The binder covers a patch of helices and adjoining loops on a RidA family protein from Pseudomonadota, where small and nonpolar residues lie among charged, mostly acidic ones. It meets this surface with five strands and their loops. All structures and effects on binding described here are computed, not measured.

Target: MLDVVDITNAQSPCPAVPSGGFPREYRHPSIDIGCAMEYLESNTRYSKAVVHGDTVYLAGQVAQDPGVDAAGQARQVLEQIDELLGRCGSDKSRVISALVLLKDMRDLDAVNTIWDAWVVPGRMPTRTPMEARLADPRFLVEIQIVAAR

Starting binder: MKISDEELRELLEEILKEIGLDVSEYEIVKKMSVKSSSKGVEEIFAASLLDEDGRAISVILERMKKGEDILTISYGNKTYKRRVPKLNQ

A model of the two together, with the target as the first chain:
């Protein structure tokens, strides 16, 4: 009897599909077709952020001052991400996935030091670190974020 | 690199109040450090904190070779930077 409270063991219950699943009359065009597209800081080639409905997609971020080491660049990148997420109505507790691109995988421990201070305990996103040749040889770190808002 | 929980709390006490964060209680979840190869920076200390509402407080302390250290605090979508006196050691 005292264990009945374990029904609340997932006290963060997965958002259940509404009772009865998706309503069969649910064909309201303005809900599906009218999902807003918002574009932030666009130039003739790309946008720094695009919001589609409740999902935020950030362009890969690189340090504005790449004259520092990988930890320093990661700090700048994550600050820029915080700023962009805020402008999109989101924050780092709502990040879904992160692609972490490193010029050299030997920098992973330094980047992880900064990253581990940045993530929200209990709300860590999926994350894939990998090595890549970045657009400018001075960039050591690039991070691409998808988040909910 | 070797900043005790007590030293970290002392460092943050004045700064959190100064920047106007209404955070009276928090847990120190993780502390890390890494040597820096950036010019003028000796070492980076980092900490992950969690307030009583489950919001993260991110702390980065850049230990400068000369002059005051640089403390960066992130809370919500805001980042605060302050110069701080070097810890005694």
């Amino acid at each position: 009897m005292l264990d009945v409270v374990d029904i609340t063991n997932a006290q963060s219950p997965c958002p259940a599909v509404p009772s009865g699943g998706f309503p069969r009359e649910y064909r309201h065009p303005s809900i599906d077709i009218g999902c807003a597209m918002e574009y932030l800081e666009s130039n003739t080639r790309y946008s720094k952020a695009v919001v589609h409905g409740d999902t935020v997609y950030l362009a890969g971020q690189v340090a504005q001052d790449p004259g520092v080491d990988a930890a320093g660049q990661a700090r700048q990148v994550l600050e820029q991400i915080d700023e962009l997420l805020g402008r999109c109505g989101s924050d780092k507790s709502r990040v879904i996935s992160a692609l972490v691109l490193l010029k050299d995988m030997r920098d992973l421990d330094a980047v992880n030091t900064i990253w581990d201070a940045w993530v929200v305990p209990g709300r860590m996103p999926t994350r894939t670190p990998m090595e890549a040749r970045l657009a400018d040889p001075r960039f050591l770190v690039e991070i691409q974020i998808v988040a909910a808002r | 690199m070797k900043i005790s929980d007590e030293e970290l709390r002392e460092l943050l006490e004045e700064i959190l109040k100064e920047i106007g964060l209404d955070v009276s209680e928090y847990e120190i979840v993780k502390k890390m450090s890494v040597k820096s190869s950036s010019k003028g920076v000796e070492e980076i200390f980092a900490a992950s904190l969690l307030d009583e509402d489950g919001r993260a407080i991110s702390v980065i302390l850049e230990r400068m070779k000369k002059g005051e250290d640089i403390l960066t605090i992130s809370y919500g979508n805001k980042t605060y930077k302050r110069r701080v006196p070097k810890l005694n050691q």

Each step mutates the baseline, the best binder so far.

## Step 1: position 44

With I44F, predicted affinity rises. On binder strand 2, isoleucine only grazes target A71, G72 and I114, whereas phenylalanine packs against them, probably because its ring fills the room beside the small residues. Binder K30 trades its salt bridge with target D116 for a hydrogen bond to that residue's backbone. I44F joins the baseline.

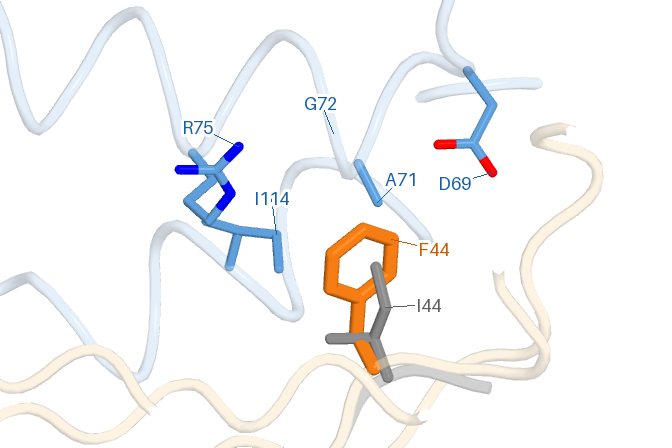
I44F beside target A71, G72 and I114, with the old side chain gray, the new one orange and target residues blue. Each close-up shows one of several predicted models, with close polar atoms joined by dashes; the discussion ignores those that don't recur across predictions.

## Step 2: position 34

V34N gives a large predicted loss. The strand 1 valine packs against target A110 and T113, and with asparagine no reliable binding pose emerges. A polar amide presumably suits this nonpolar contact poorly.

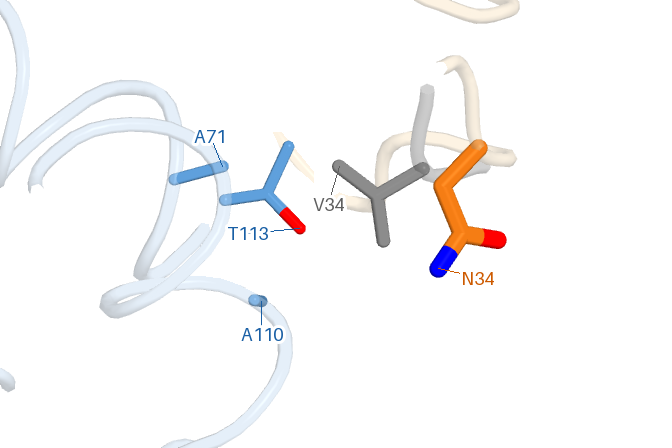
V34N overlaid on the baseline pose, near target A110 and T113.

## Step 3: strands 2 and 3

F44N+A56V+E62R is computed to be strongly unfavorable, leaving the pose uncertain. It removes the ring, enlarges the alanine against target V120, and replaces the salt-bridge partner of target R75 with a like charge. Any of these could be responsible.

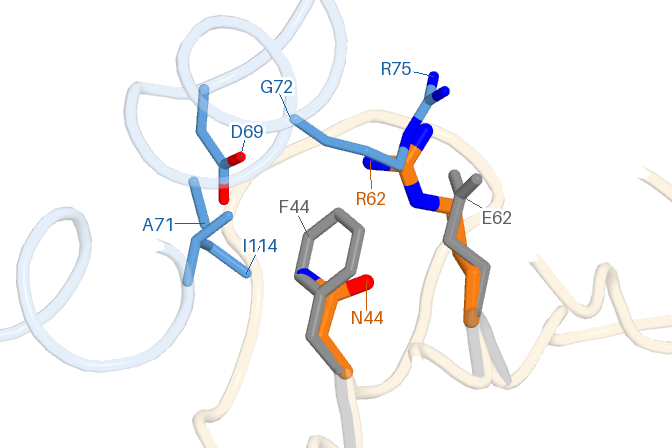
F44N and E62R on the baseline pose, near target A71, G72, R75 and I114.

## Step 4: two charged positions

Predicted affinity falls sharply with E62K+K81A, and the complex is no longer placed reliably. Binder E62 pairs with target R75, while binder K81 pairs with target E79 despite lying close to R75. Losing both pairings probably outweighs any relief of that repulsion.

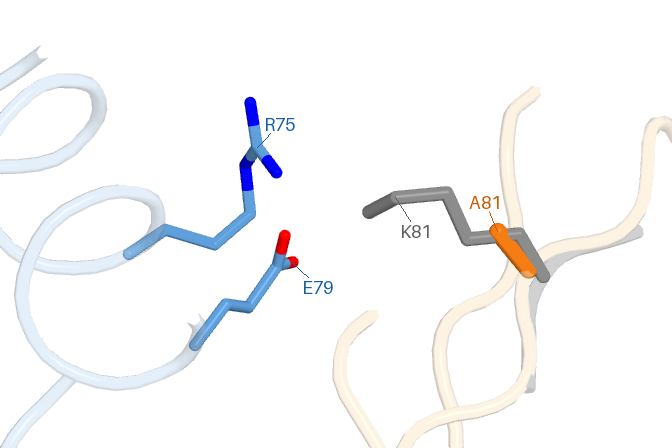
K81A on the baseline pose, beside target R75 and E79.

## Step 5: positions 32, 40 and 48

M32E+G40D+S48N is predicted to bind more tightly. On strand 2, serine only brushes target A117 and P121; the longer asparagine packs on both and hydrogen-bonds to the backbone of target D116, A117 and V119. On strand 1, methionine packs on target T113 and D116; glutamate keeps the T113 packing and adds a hydrogen bond there, though it sits near the like-charged D116. Binder position 40 makes no lasting contact in either form.

Elsewhere the K30 salt bridge returns, and binder V29 and T72 pack on target P121 and E79, respectively, while binder S38 and G76 lose contacts. The asparagine is a plausible contributor, but its share is not isolated. All three mutations are carried forward.

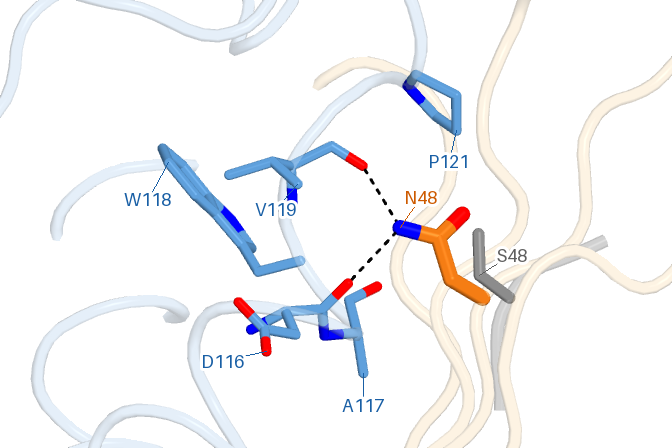
S48N beside target D116, A117, V119 and P121.

## Step 6: positions 56, 77 and 81

A56Q+N77D+K81R is predicted to be highly deleterious, with no dependable pose. The binder's N77 loop residue packs on target G86 and D91 and hydrogen-bonds to the S90 backbone, so aspartate may be repelled by D91. Crowding at target V120 or a bulkier cation near R75 could also contribute.

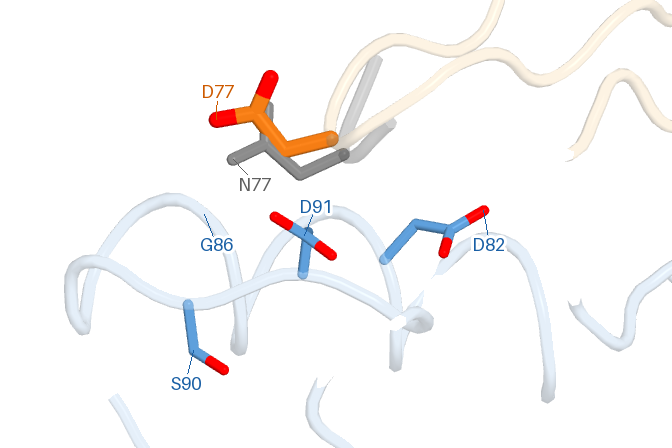
N77D on the baseline pose, near target G86, S90 and D91.

## Step 7: position 4

S4T is predicted to be neutral. Neither side chain at this binder loop position makes steady contact with the target, and the baseline keeps serine.

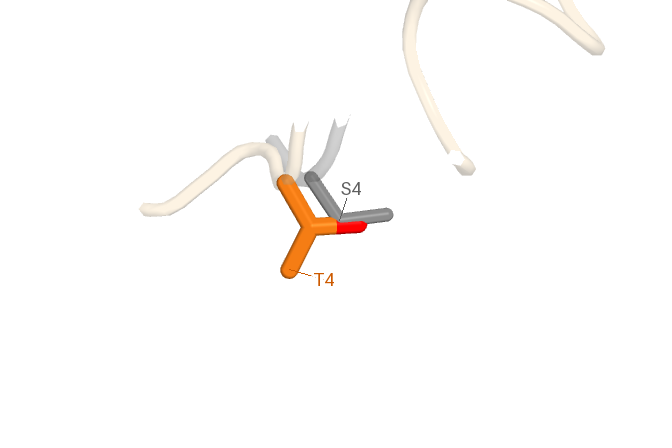
S4T, with no target residue close enough to be drawn.

## Step 8: positions 35, 47 and 56

A large predicted loss follows K35R+A47Q+A56V, and the pose becomes uncertain. Binder K35 and A47 only skim target D69 and A117, whereas A56 packs on target V120. Valine may crowd that contact, although glutamine at 47 could also disturb the binder's fold.

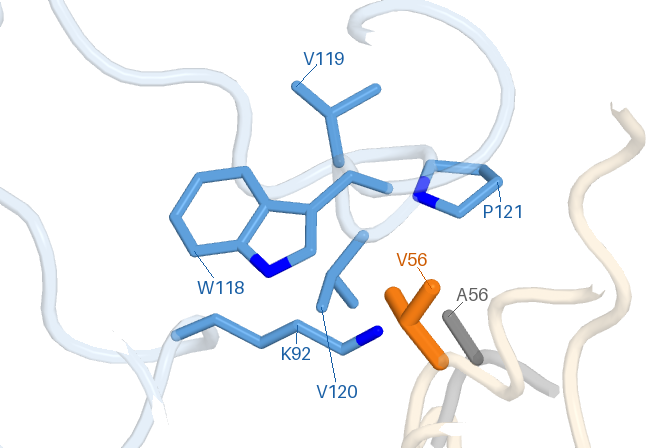
A56V on the baseline pose, near target V119, V120 and P121.

## Step 9: position 32

E32V is predicted to bind much more weakly. Valine still packs on target T113 and removes the like charge near D116, but it cannot make the side-chain hydrogen bond. Binder V29, A46 and T72 also lose their packing. A long side chain, as with glutamate or the original methionine, may seat this strand better.

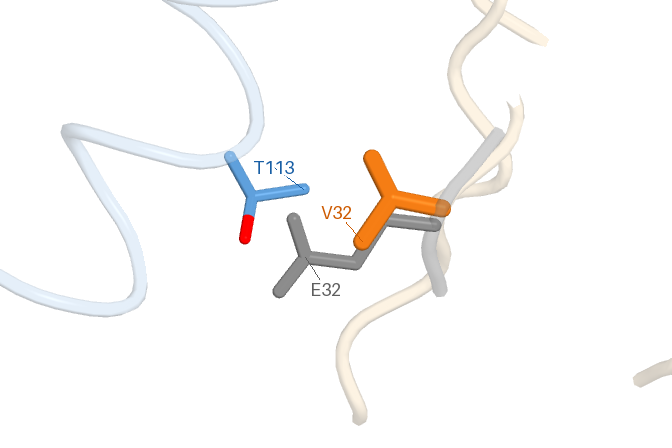
E32V beside target T113.

## Step 10: positions 29 and 37

With V29L+S37L, predicted affinity falls steeply. L29 still packs on target P121, and L37 keeps the backbone hydrogen bond to target D69. Neighboring binder S38 loses its bond to the D69 backbone, suggesting a disturbed loop, but this hardly explains so large a drop.

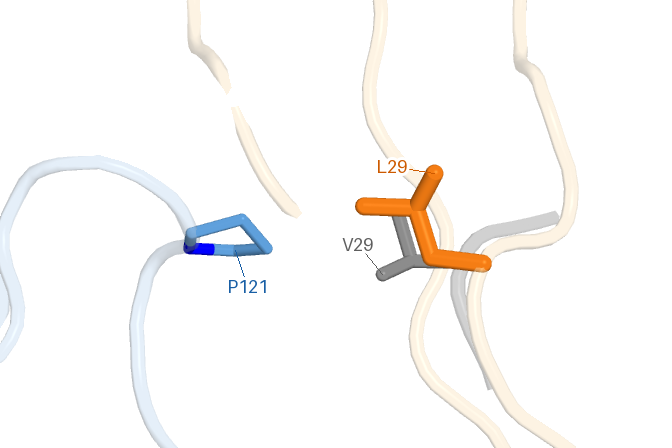
V29L beside target P121.

## Step 11: positions 32, 33 and 76

E32R+S33N+G76R is computed to be very unfavorable and yields no trustworthy pose. Binder S33 has no steady contact, and G76 only grazes target D82, D91 and K92. Both arginines lie near target acids, yet any attraction seems insufficient, perhaps because the glutamate's fit against target T113 is lost.

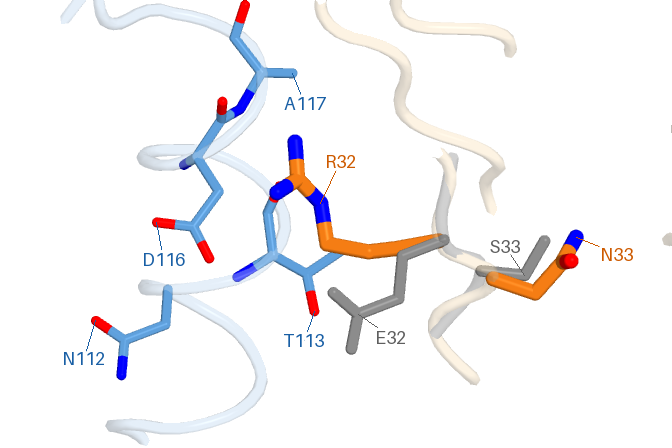
E32R and S33N on the baseline pose, near target T113 and D116.

## Step 12: positions 32, 48 and 62

E32L+N48S+E62W brings a severe predicted loss, with the binder's placement unresolved. The replaced residues supply the hydrogen bond to target T113, the bonds to the backbone around A117, and the salt bridge with R75. Giving up these polar contacts together is the likely cost.

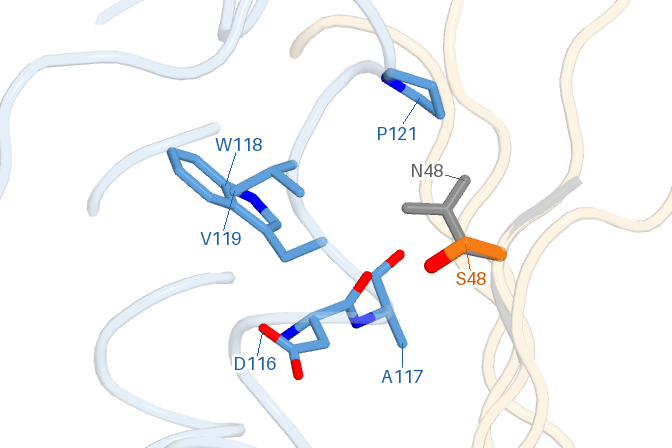
N48S on the baseline pose, near target D116, A117, V119 and P121.

## Step 13: positions 32, 58 and 74

Predicted affinity drops greatly for E32W+S58V+S74R, which has no reliable pose. Binder S58 hydrogen-bonds to the target A117 backbone, and S74, on strand 4, to target D82 and K92. Valine lacks the hydroxyl, arginine may crowd or repel K92, and tryptophan may be too bulky beside target T113.

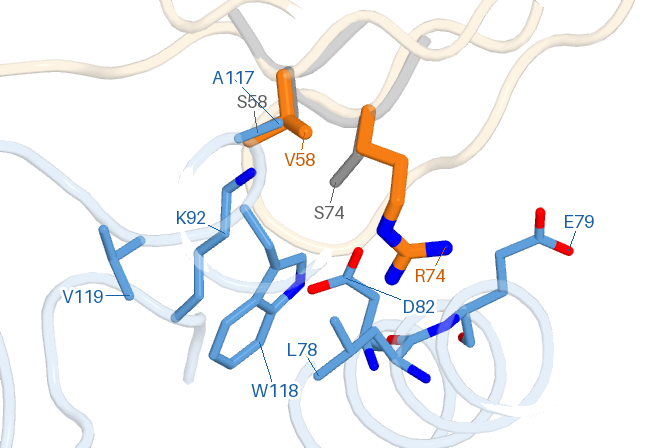
S74R and S58V on the baseline pose, near target D82, K92 and A117.

## Step 14: positions 48, 56 and 58

N48I+A56L+S58T is predicted to be strongly deleterious, again leaving the pose in doubt. All three residues face target A117 to P121. Isoleucine cannot reproduce the amide's hydrogen bonds, and the larger leucine and threonine may hold strand 3 away from the target.

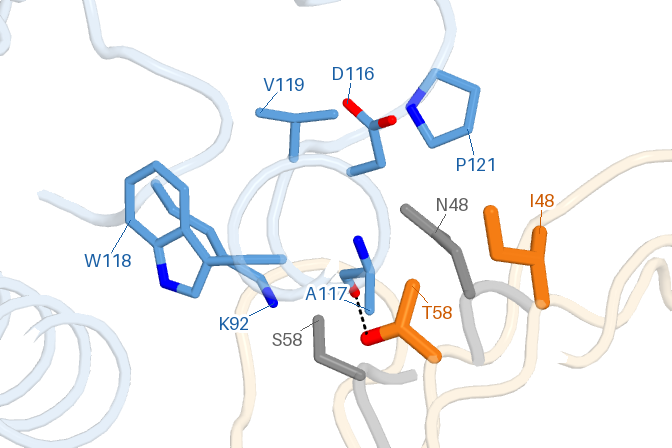
N48I and S58T near target D116, A117, V119 and P121.

## Step 15: positions 47, 50 and 60

For A47G+L50A+I60K, the predicted loss is large and no convincing complex forms. Binder L50 packs on target P121, and I60 on target R75 and I114. Alanine shortens the first contact, lysine brings positive charge to the second, and glycine may loosen strand 2.

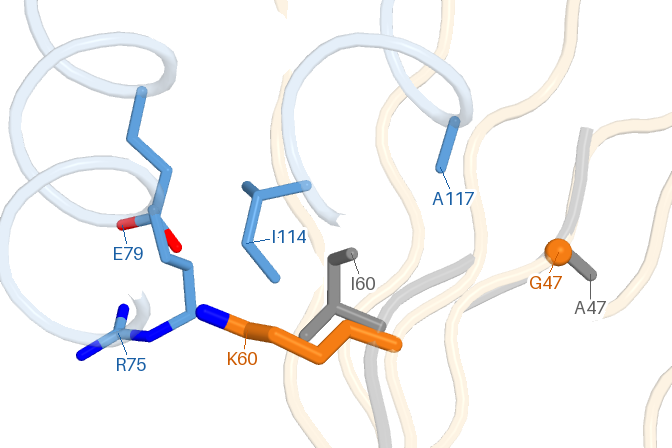
I60K and A47G on the baseline pose, near target R75, I114 and A117.

## Step 16: positions 32, 44 and 50

E32A+F44I+L50K is predicted to bind more weakly. Alanine only brushes target T113, and isoleucine gives up the ring's packing on target A71, G72 and I114, mirroring step 1. K50 still packs on target P121. Binder E62 and T72 lose packing, and S74 loses its bond to target D82, consistent with a looser interface.

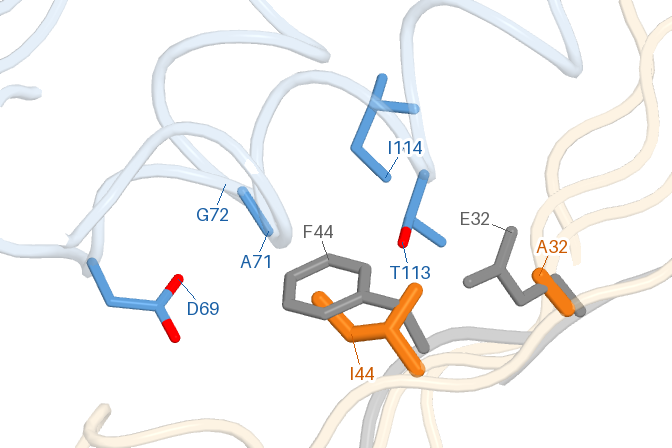
F44I and E32A near target A71, G72, T113 and I114.

## Step 17: position 48

N48F is computed to be highly unfavorable, and no credible pose remains. Phenylalanine cannot hydrogen-bond to the backbone of target D116, A117 and V119. Since the smaller serine is tolerated in earlier baselines, the ring's bulk probably matters too.

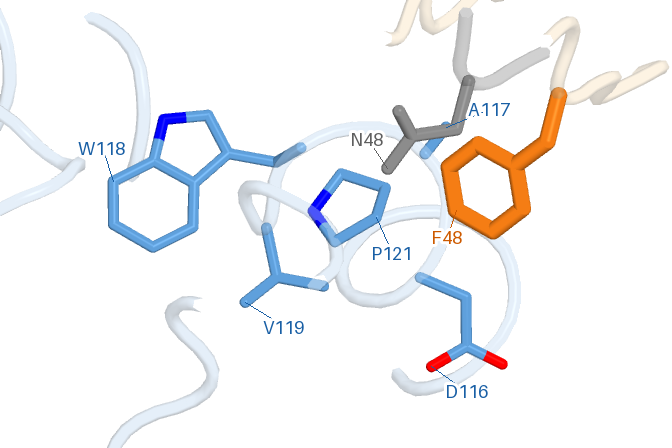
N48F beside target D116, A117, V119 and P121.

## Step 18: positions 51 and 76

D51S+G76L gives a predicted gain. Binder position 51 has no lasting contact before or after, and leucine, like glycine, only grazes target D82, D91 and K92. Binder S38 regains packing on target V68, while V29 and T72 lose theirs. These contacts do not explain the gain. Both mutations are kept.

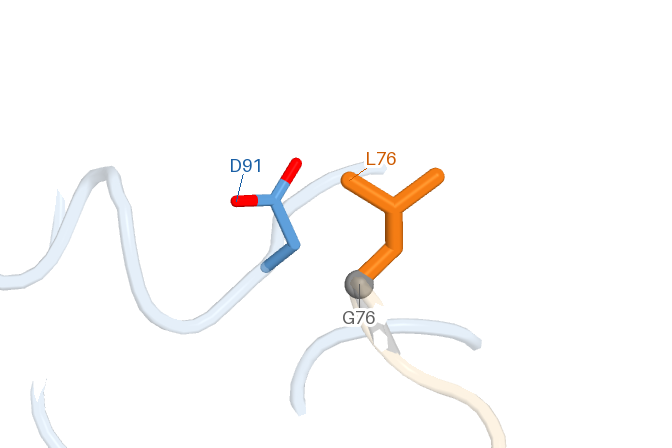
G76L beside target D91.

## What the predictions favor

The best design carries M32E+G40D+I44F+S48N+D51S+G76L. It is predicted to bind much more tightly than the starting binder, and its interface is modelled with confidence.

Final binder: MKISDEELRELLEEILKEIGLDVSEYEIVKKESVKSSSKDVEEFFAANLLSEDGRAISVILERMKKGEDILTISYLNKTYKRRVPKLNQ

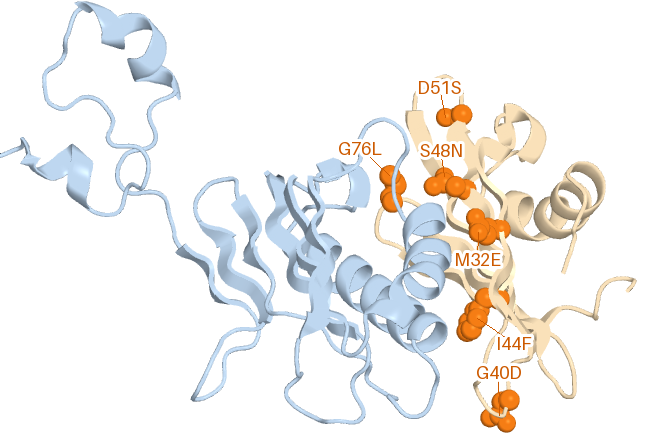
The final complex, with the target pale blue, the binder pale orange and side chains that differ from the start as orange spheres.

Single mutations give the clearest guidance. The predictions favor an aromatic ring at binder position 44 against target A71, G72 and I114, and valine over asparagine at 34 against target A110 and T113. At 48 they favor a compact amide that reaches the target backbone around A117. At 32 they favor glutamate over valine, although in the final model it only packs on target T113.

Other preferences rest on combined mutations or retained contacts. Binder E62 and K81 complement target R75 and E79, and binder K30 pairs with target D116. Small residues at binder 56, 58 and 74 fit against target V120, A117 and D82, while binder L50 and I60 cover target P121 and I114. The serines at binder 36 to 38 hold target D69, and binder N77 bonds to the target S90 backbone.

The predictions argue against bulk at binder 48 and, less directly, at 56, against new positive charge facing target R75, and against trading polar contacts for hydrophobic side chains.